# Mutations in a minibinder against a GNAT family N-acetyltransferase

Target sequence: MRVLEAEPIRTARLRLDPLRVDDAAEMAEALADPALYRFLGGEPPDEERLRERYADLVAGAEEPGVSWCTWTVRQAADGRAVGMVQAVVGPDVGGMRAVISWMVGTAWQRRGYAAEASRALMGWLRERGVGTVTAHIDPRNAPSAAVARSLGLAPSGGDHHGEDVWTDRPRRT

Starting binder sequence: MIYSFSKVAQQSDFDPGVAEEYIRELKEEYRDDREKFLEAARYVLIFMPFSKKVKKRLKKLIAE

In silico complex, binder last:
Amino acid sequence: MRVLEAEPIRTARLRLDPLRVDDAAEMAEALADPALYRFLGGEPPDEERLRERYADLVAGAEEPGVSWCTWTVRQAADGRAVGMVQAVVGPDVGGMRAVISWMVGTAWQRRGYAAEASRALMGWLRERGVGTVTAHIDPRNAPSAAVARSLGLAPSGGDHHGEDVWTDRPRRT
Amino acid sequence: MIYSFSKVAQQSDFDPGVAEEYIRELKEEYRDDREKFLEAARYVLIFMPFSKKVKKRLKKLIAE
Repeated sequence: MRVLEAEPIRTARLRLDPLRVDDAAEMAEALADPALYRFLGGEPPDEERLRERYADLVAGAEEPGVSWCTWTVRQAADGRAVGMVQAVVGPDVGGMRAVISWMVGTAWQRRGYAAEASRALMGWLRERGVGTVTAHIDPRNAPSAAVARSLGLAPSGGDHHGEDVWTDRPRRT
Repeated sequence: MIYSFSKVAQQSDFDPGVAEEYIRELKEEYRDDREKFLEAARYVLIFMPFSKKVKKRLKKLIAE
């Protein structure tokens, strides 16, 4: 089973930079709006909390064949952090699958950034042999469902702790 | 609210009991099929980026 490491990814408007612990200060500000956490629960994490979480993410998964790949999403023009994307990659029958995640700060929403970043992430995963991509989305979170749909994911009918399981559809050949 | 972040992973950073409760729910759901329980529990353990502390607690619970 192959271990993947996050690498810089560029899009038309964005830079996806592999996460660093020191990104925590910018991310605490970018993701500070309590509204982002409405369906997640809890409160926006402060910088110290984010540094702890980011240290765990950077250290990576302990399980063999499992990769934690996380990026800070930045505007290409000025380098400002606007969000993050993540893939947890692990074994699947005959290959690898990934669970992907995205979050865009309130100030940067409705610009297509989540879809642009996540689409680039999906392409990066496909080039490295990931066959199946999954996302977990709260059924009340219509904006994120719209992002998933734009990526070609569809609800699978499955449930994961009260979240809808969305997955890509294999092409028939 | 643009996010697709696993609720169980996010909430378990604050309260590890959230992840444990989910494993117990899977145990009950698949009480008649231990192989399916283990498959579902492994998905949670592998694909949710839990901290080491949370993973250690879940591994114990899954083994019970």

The site on the acetyltransferase spanned several strands and their flanking helices and loops. The 64-residue binder laid its N-terminal loop along target Trp102 and Val104. Its first two helices met the target loop carrying His160 and His161, its third covered Val88 and Val99, and its fourth reached Glu62 and Glu63.

All structures were computed, and each outcome came from comparing predicted interfaces, with nothing measured. Each step was compared with the parent sequence, the best design up to that point.

## Step 1: F47Y

Binder Phe47, in helix 3, rested on target Val88, Gly90, Arg97 and Val99. Variant F47Y behaved in the model as a binder equivalent to the parent sequence and was not kept. Tyrosine preserved the packing and hydrogen-bonded to target Arg97 and the Pro91 backbone, perhaps only replacing bonds to water.

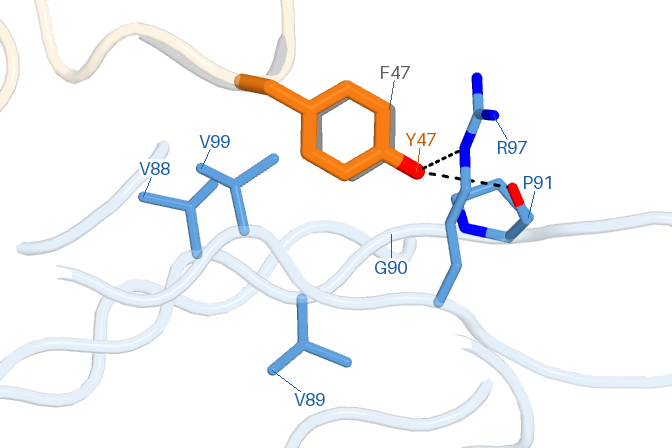
F47Y beside target Val88, Pro91, Arg97 and Val99, with the old side chain gray, the new one orange and target residues blue. Each close-up shows one of several predicted models, with close polar atoms joined by dashes; the description keeps to bonds found in a majority of the models.

## Step 2: S6K

Binder Ser6, in the N-terminal loop, grazed target Leu40, His136, His160 and Glu163. With S6K, the binder was predicted to bind less tightly, so serine stayed. Lysine only brushed target Leu40, Gln86 and Ser101, while binder Tyr43 and Met48 lost some packing. The long, charged side chain may have been hard to accommodate.

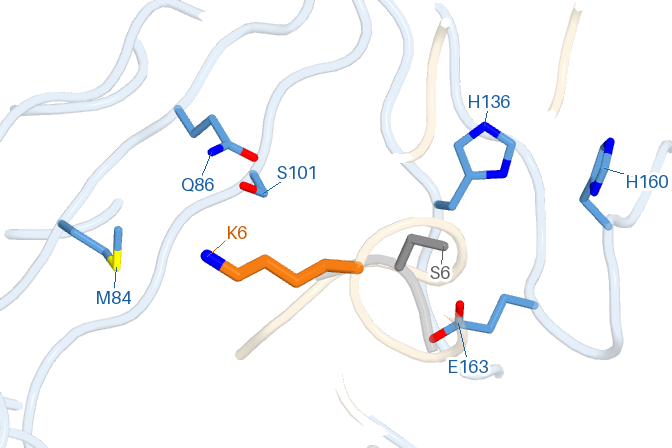
S6K among target Gln86, Ser101, His136, His160 and Glu163.

## Step 3: I2V

Binder Ile2 paired its backbone with target Val104 and lay against Val104, Gln109, Pro143 and Val147. I2V was expected to leave the strength of the complex unchanged and was set aside. Valine packed against target Gln109 and Ala114 and retained the backbone bond, which probably mattered more than the missing carbon.

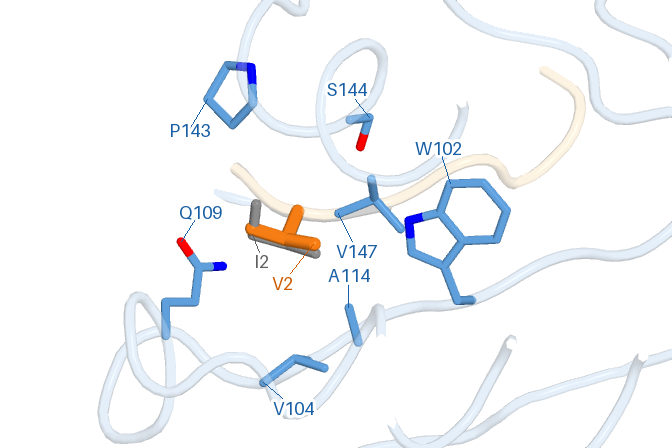
I2V with target Val104, Gln109, Ala114, Pro143 and Val147.

## Step 4: K52H

Binder Lys52, in helix 4, formed a salt bridge with target Glu62. K52H performed like the parent sequence in the prediction and was not adopted. Histidine touched target Asp56, Glu62 and Trp68, with hydrogen bonds to Asp56 and Gly60 that may have offset the lost bridge.

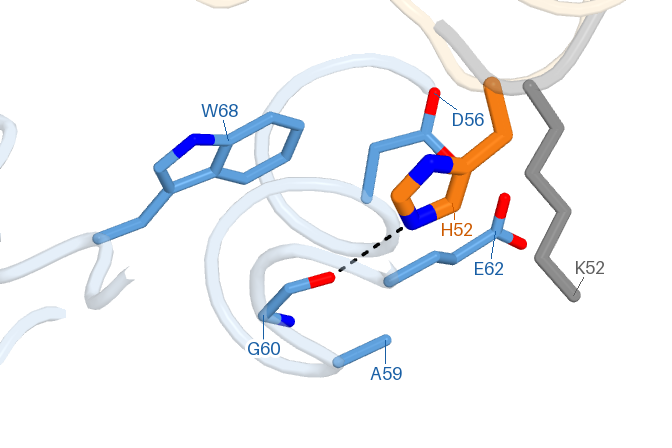
K52H near target Asp56, Gly60, Glu62 and Trp68.

## Step 5: S4E

Binder Ser4, in the N-terminal loop, sat against target Trp102, its backbone bonded to Ser101 and Trp102. In this model, S4E appeared to leave the binder worse at binding, and it was dropped. Glutamate kept the Trp102 backbone bond and reached target His136, but lost the Ser101 bond and lay near Glu163. Repulsion between the acids was a likely cause.

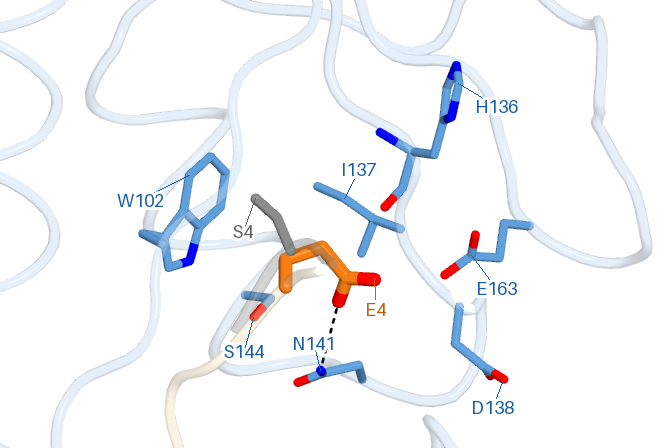
S4E beside target Trp102, His136, Asp138 and Glu163.

## Step 6: F14W

Binder Phe14, in helix 1, leaned on target Arg49. Predicted binding with F14W held, and the parent sequence stood. Tryptophan kept that contact and added target Gly42, suggesting that a larger ring had room but little to gain.

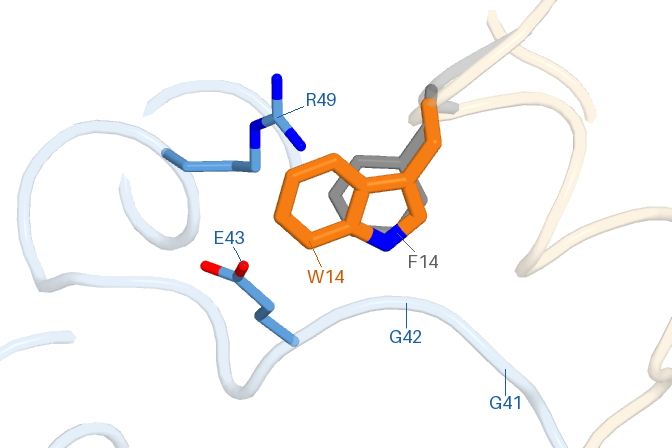
F14W next to target Gly42 and Arg49.

## Step 7: Q10K

Binder Gln10, in helix 1, lay against target Leu40. Variant Q10K was modelled as equivalent to the parent sequence and was not retained. Lysine also contacted Leu40, presumably because its methylene groups could stand in for those of glutamine.

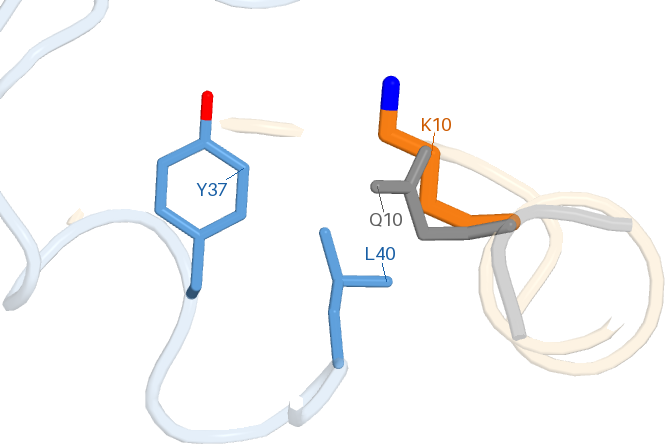
Q10K with target Tyr37 and Leu40.

## Step 8: D13P

Binder Asp13, in helix 1, made a salt bridge with target Arg53 and a backbone hydrogen bond to Arg49. With D13P, the binder was predicted to bind more tightly, and this variant became the parent sequence.

Proline gave up both interactions and packed against Arg53. Binder Glu25 gained a hydrogen bond to target His161, while binder Lys7 lost its salt bridge with target Asp138. Proline restricts the backbone and may have favored a local shape that suited the site.

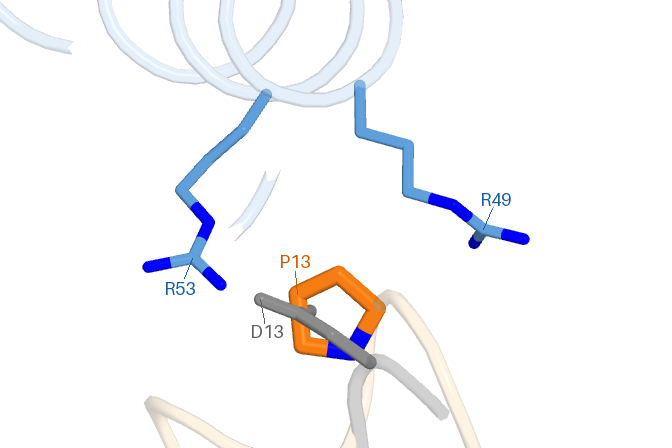
D13P beside target Arg49 and Arg53.

## Step 9: F14M

Binder Phe14 now touched target Pro45 as well as Arg49. F14M was expected to leave the complex about as stable and was not kept. Methionine held both contacts, but the binder shifted, with its Ser4 and Phe5 gaining hydrogen bonds to target Glu163 as its Met1, Tyr3 and Val8 lost contacts. These changes may have balanced out.

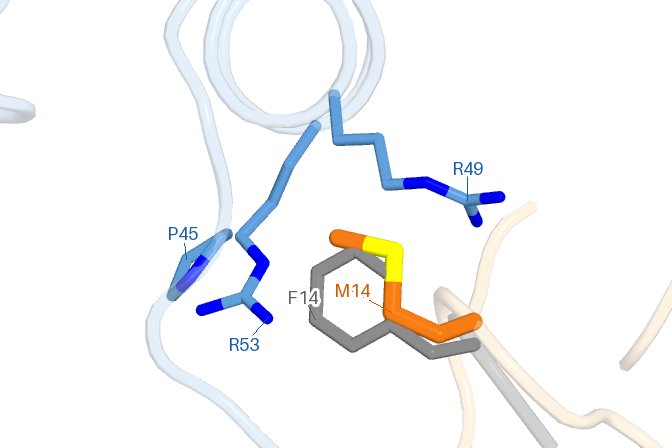
F14M near target Pro45, Arg49 and Arg53.

## Step 10: K52T

In this parent sequence, binder Lys52 touched target Glu62 without a salt bridge. K52T matched the parent sequence in predicted performance and was passed over. Threonine packed against Glu62 and hydrogen-bonded to it, suggesting that a positive charge was dispensable here.

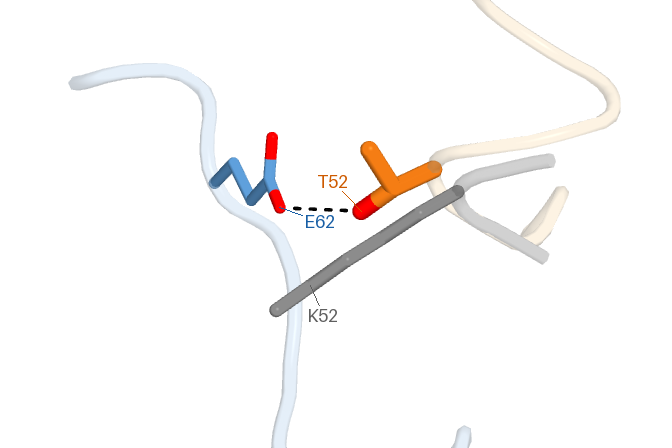
K52T next to target Glu62.

## Step 11: F50M

Binder Phe50, in the loop before helix 4, only skimmed target Trp68. In this model, F50M left the binder no better or worse, so phenylalanine remained. Methionine made the same marginal contact, which probably explained the lack of effect.

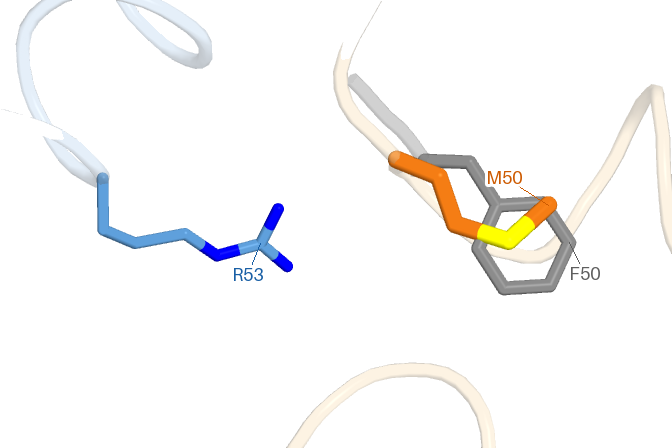
F50M with target Arg53.

## Step 12: I2V

In the D13P background, binder Ile2 contacted target Val104, Gln109 and Pro143. Computed binding with I2V held again, and isoleucine stayed. As before, valine kept the backbone bond to Val104 and settled against target Gln109 and Ala114, so either branched side chain seemed adequate.

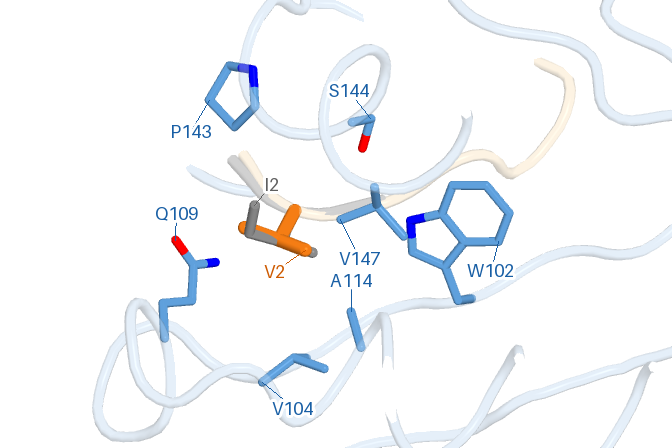
I2V among target Val104, Gln109, Ala114 and Pro143.

## Step 13: M1V

The backbone of binder Met1 hydrogen-bonded to target Gln109 and Asn141. Variant M1V behaved like the parent sequence in the prediction and was not carried forward. Valine exchanged those bonds for hydrophobic contact with target Leu36, suggesting that the terminus could sit in more than one way.

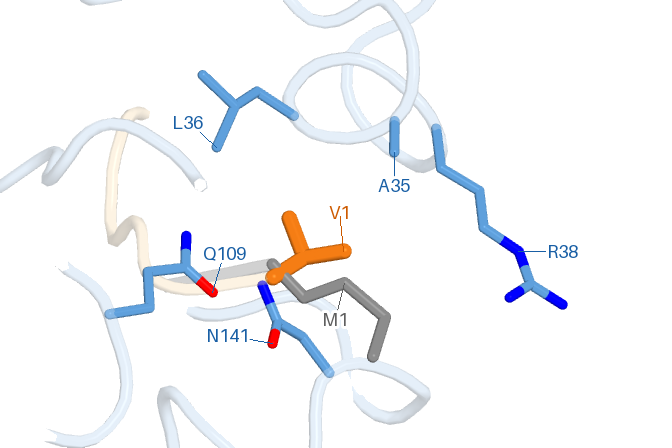
M1V near target Leu36, Gln109 and Asn141.

## Step 14: E29K

Binder Glu29, in helix 2, had no persistent contact with the target. With E29K, the modelled binder appeared to bind more tightly, making D13P+E29K the parent sequence.

Lysine had no lasting contact either, although binder Gln11 moved its hydrogen bond from the backbone of target Leu40 to that of Gly41. The contacts did not explain the gain. The charge reversal may have acted through longer-range electrostatics or the binder's own fold.

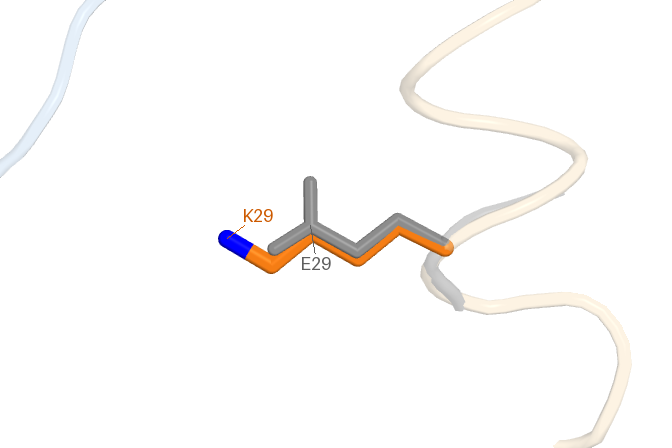
E29K, with no target residue close enough to be drawn.

## Step 15: Y22Q

Binder Tyr22, in helix 2, lay against target His160 and His161 and hydrogen-bonded to the His161 backbone. Y22Q was expected to weaken the complex and was discarded. Glutamine touched His161 and hydrogen-bonded to His160, but lost the His160 packing and the bond to the backbone. Binder Ser6 also lost its bond to His160. The broad aromatic ring probably supported this target loop better than a flexible amide.

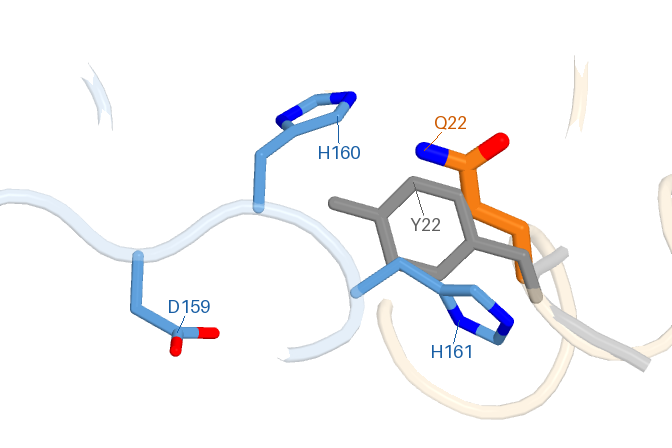
Y22Q beside target Asp159, His160 and His161.

## Step 16: Q10N

Binder Gln10 still rested on target Leu40. Q10N was predicted to perform like the parent sequence and was not adopted. The shorter asparagine also reached Leu40, so, as with lysine, this contact seemed undemanding about length or charge.

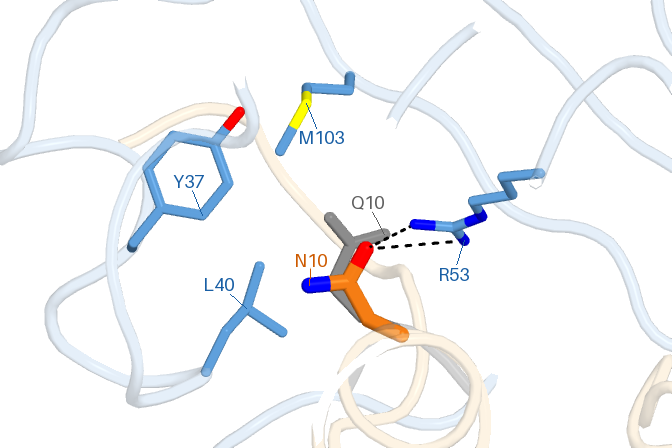
Q10N with target Tyr37, Leu40, Arg53 and Met103.

## Step 17: K53E

Binder Lys53, in helix 4, made no sustained contact with the target. In this model, K53E left binding no better or worse and was not kept. Glutamate found no target partner either, and the position probably lay too far away to matter.

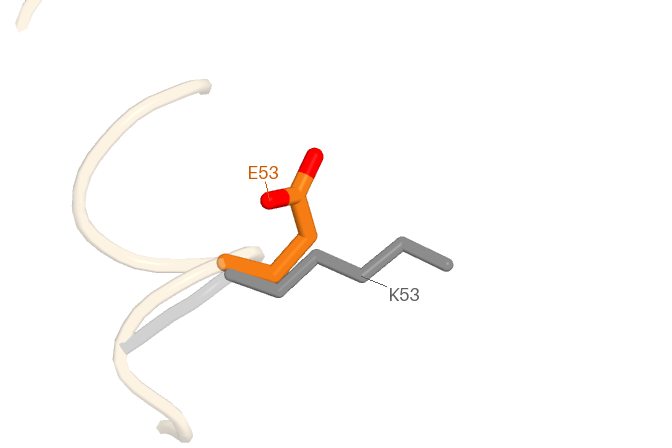
K53E, with no target residue near enough to be shown.

## The resulting design: D13P+E29K

The best design carried D13P+E29K. Its predicted binding was far better than that of the starting design, and its interface was modelled with confidence.

Final binder sequence: MIYSFSKVAQQSPFDPGVAEEYIRELKEKYRDDREKFLEAARYVLIFMPFSKKVKKRLKKLIAE

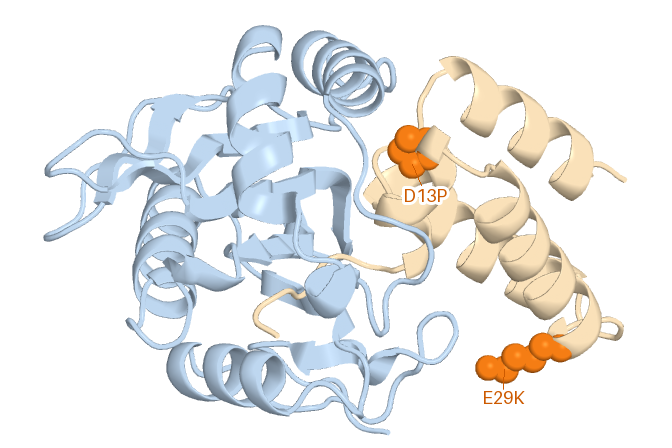
The whole final complex, with the target pale blue, the binder pale orange and the side chains of D13P+E29K as orange spheres.

## What this target wants from a binder

The predictions favored an N-terminal loop whose backbone paired with target Trp102 and Val104, with isoleucine or valine at binder position 2 and aromatic packing from Tyr3 and Phe5, neither of which was varied. Small, neutral serines suited binder positions 4 and 6. The substitutions to avoid there were glutamate at 4, close to target Glu163, and lysine at 6.

In the binder's helices, the predictions favored proline at 13 against target Arg53, lysine over glutamate at 29, and tyrosine at 22 against target His160 and His161, where glutamine was unfavorable. Binder position 14 accepted phenylalanine, tryptophan or methionine against target Arg49, and position 47 took phenylalanine or tyrosine over target Val88 and Val99. Binder Tyr43, Pro49 and Lys55 also contacted the target but went untested.

Binder positions 1, 10, 50, 52 and 53 tolerated the mutations tried without benefit. Extra hydrogen bonds alone did not ensure better predicted binding, and the salt bridges at binder positions 13 and 52 were replaceable.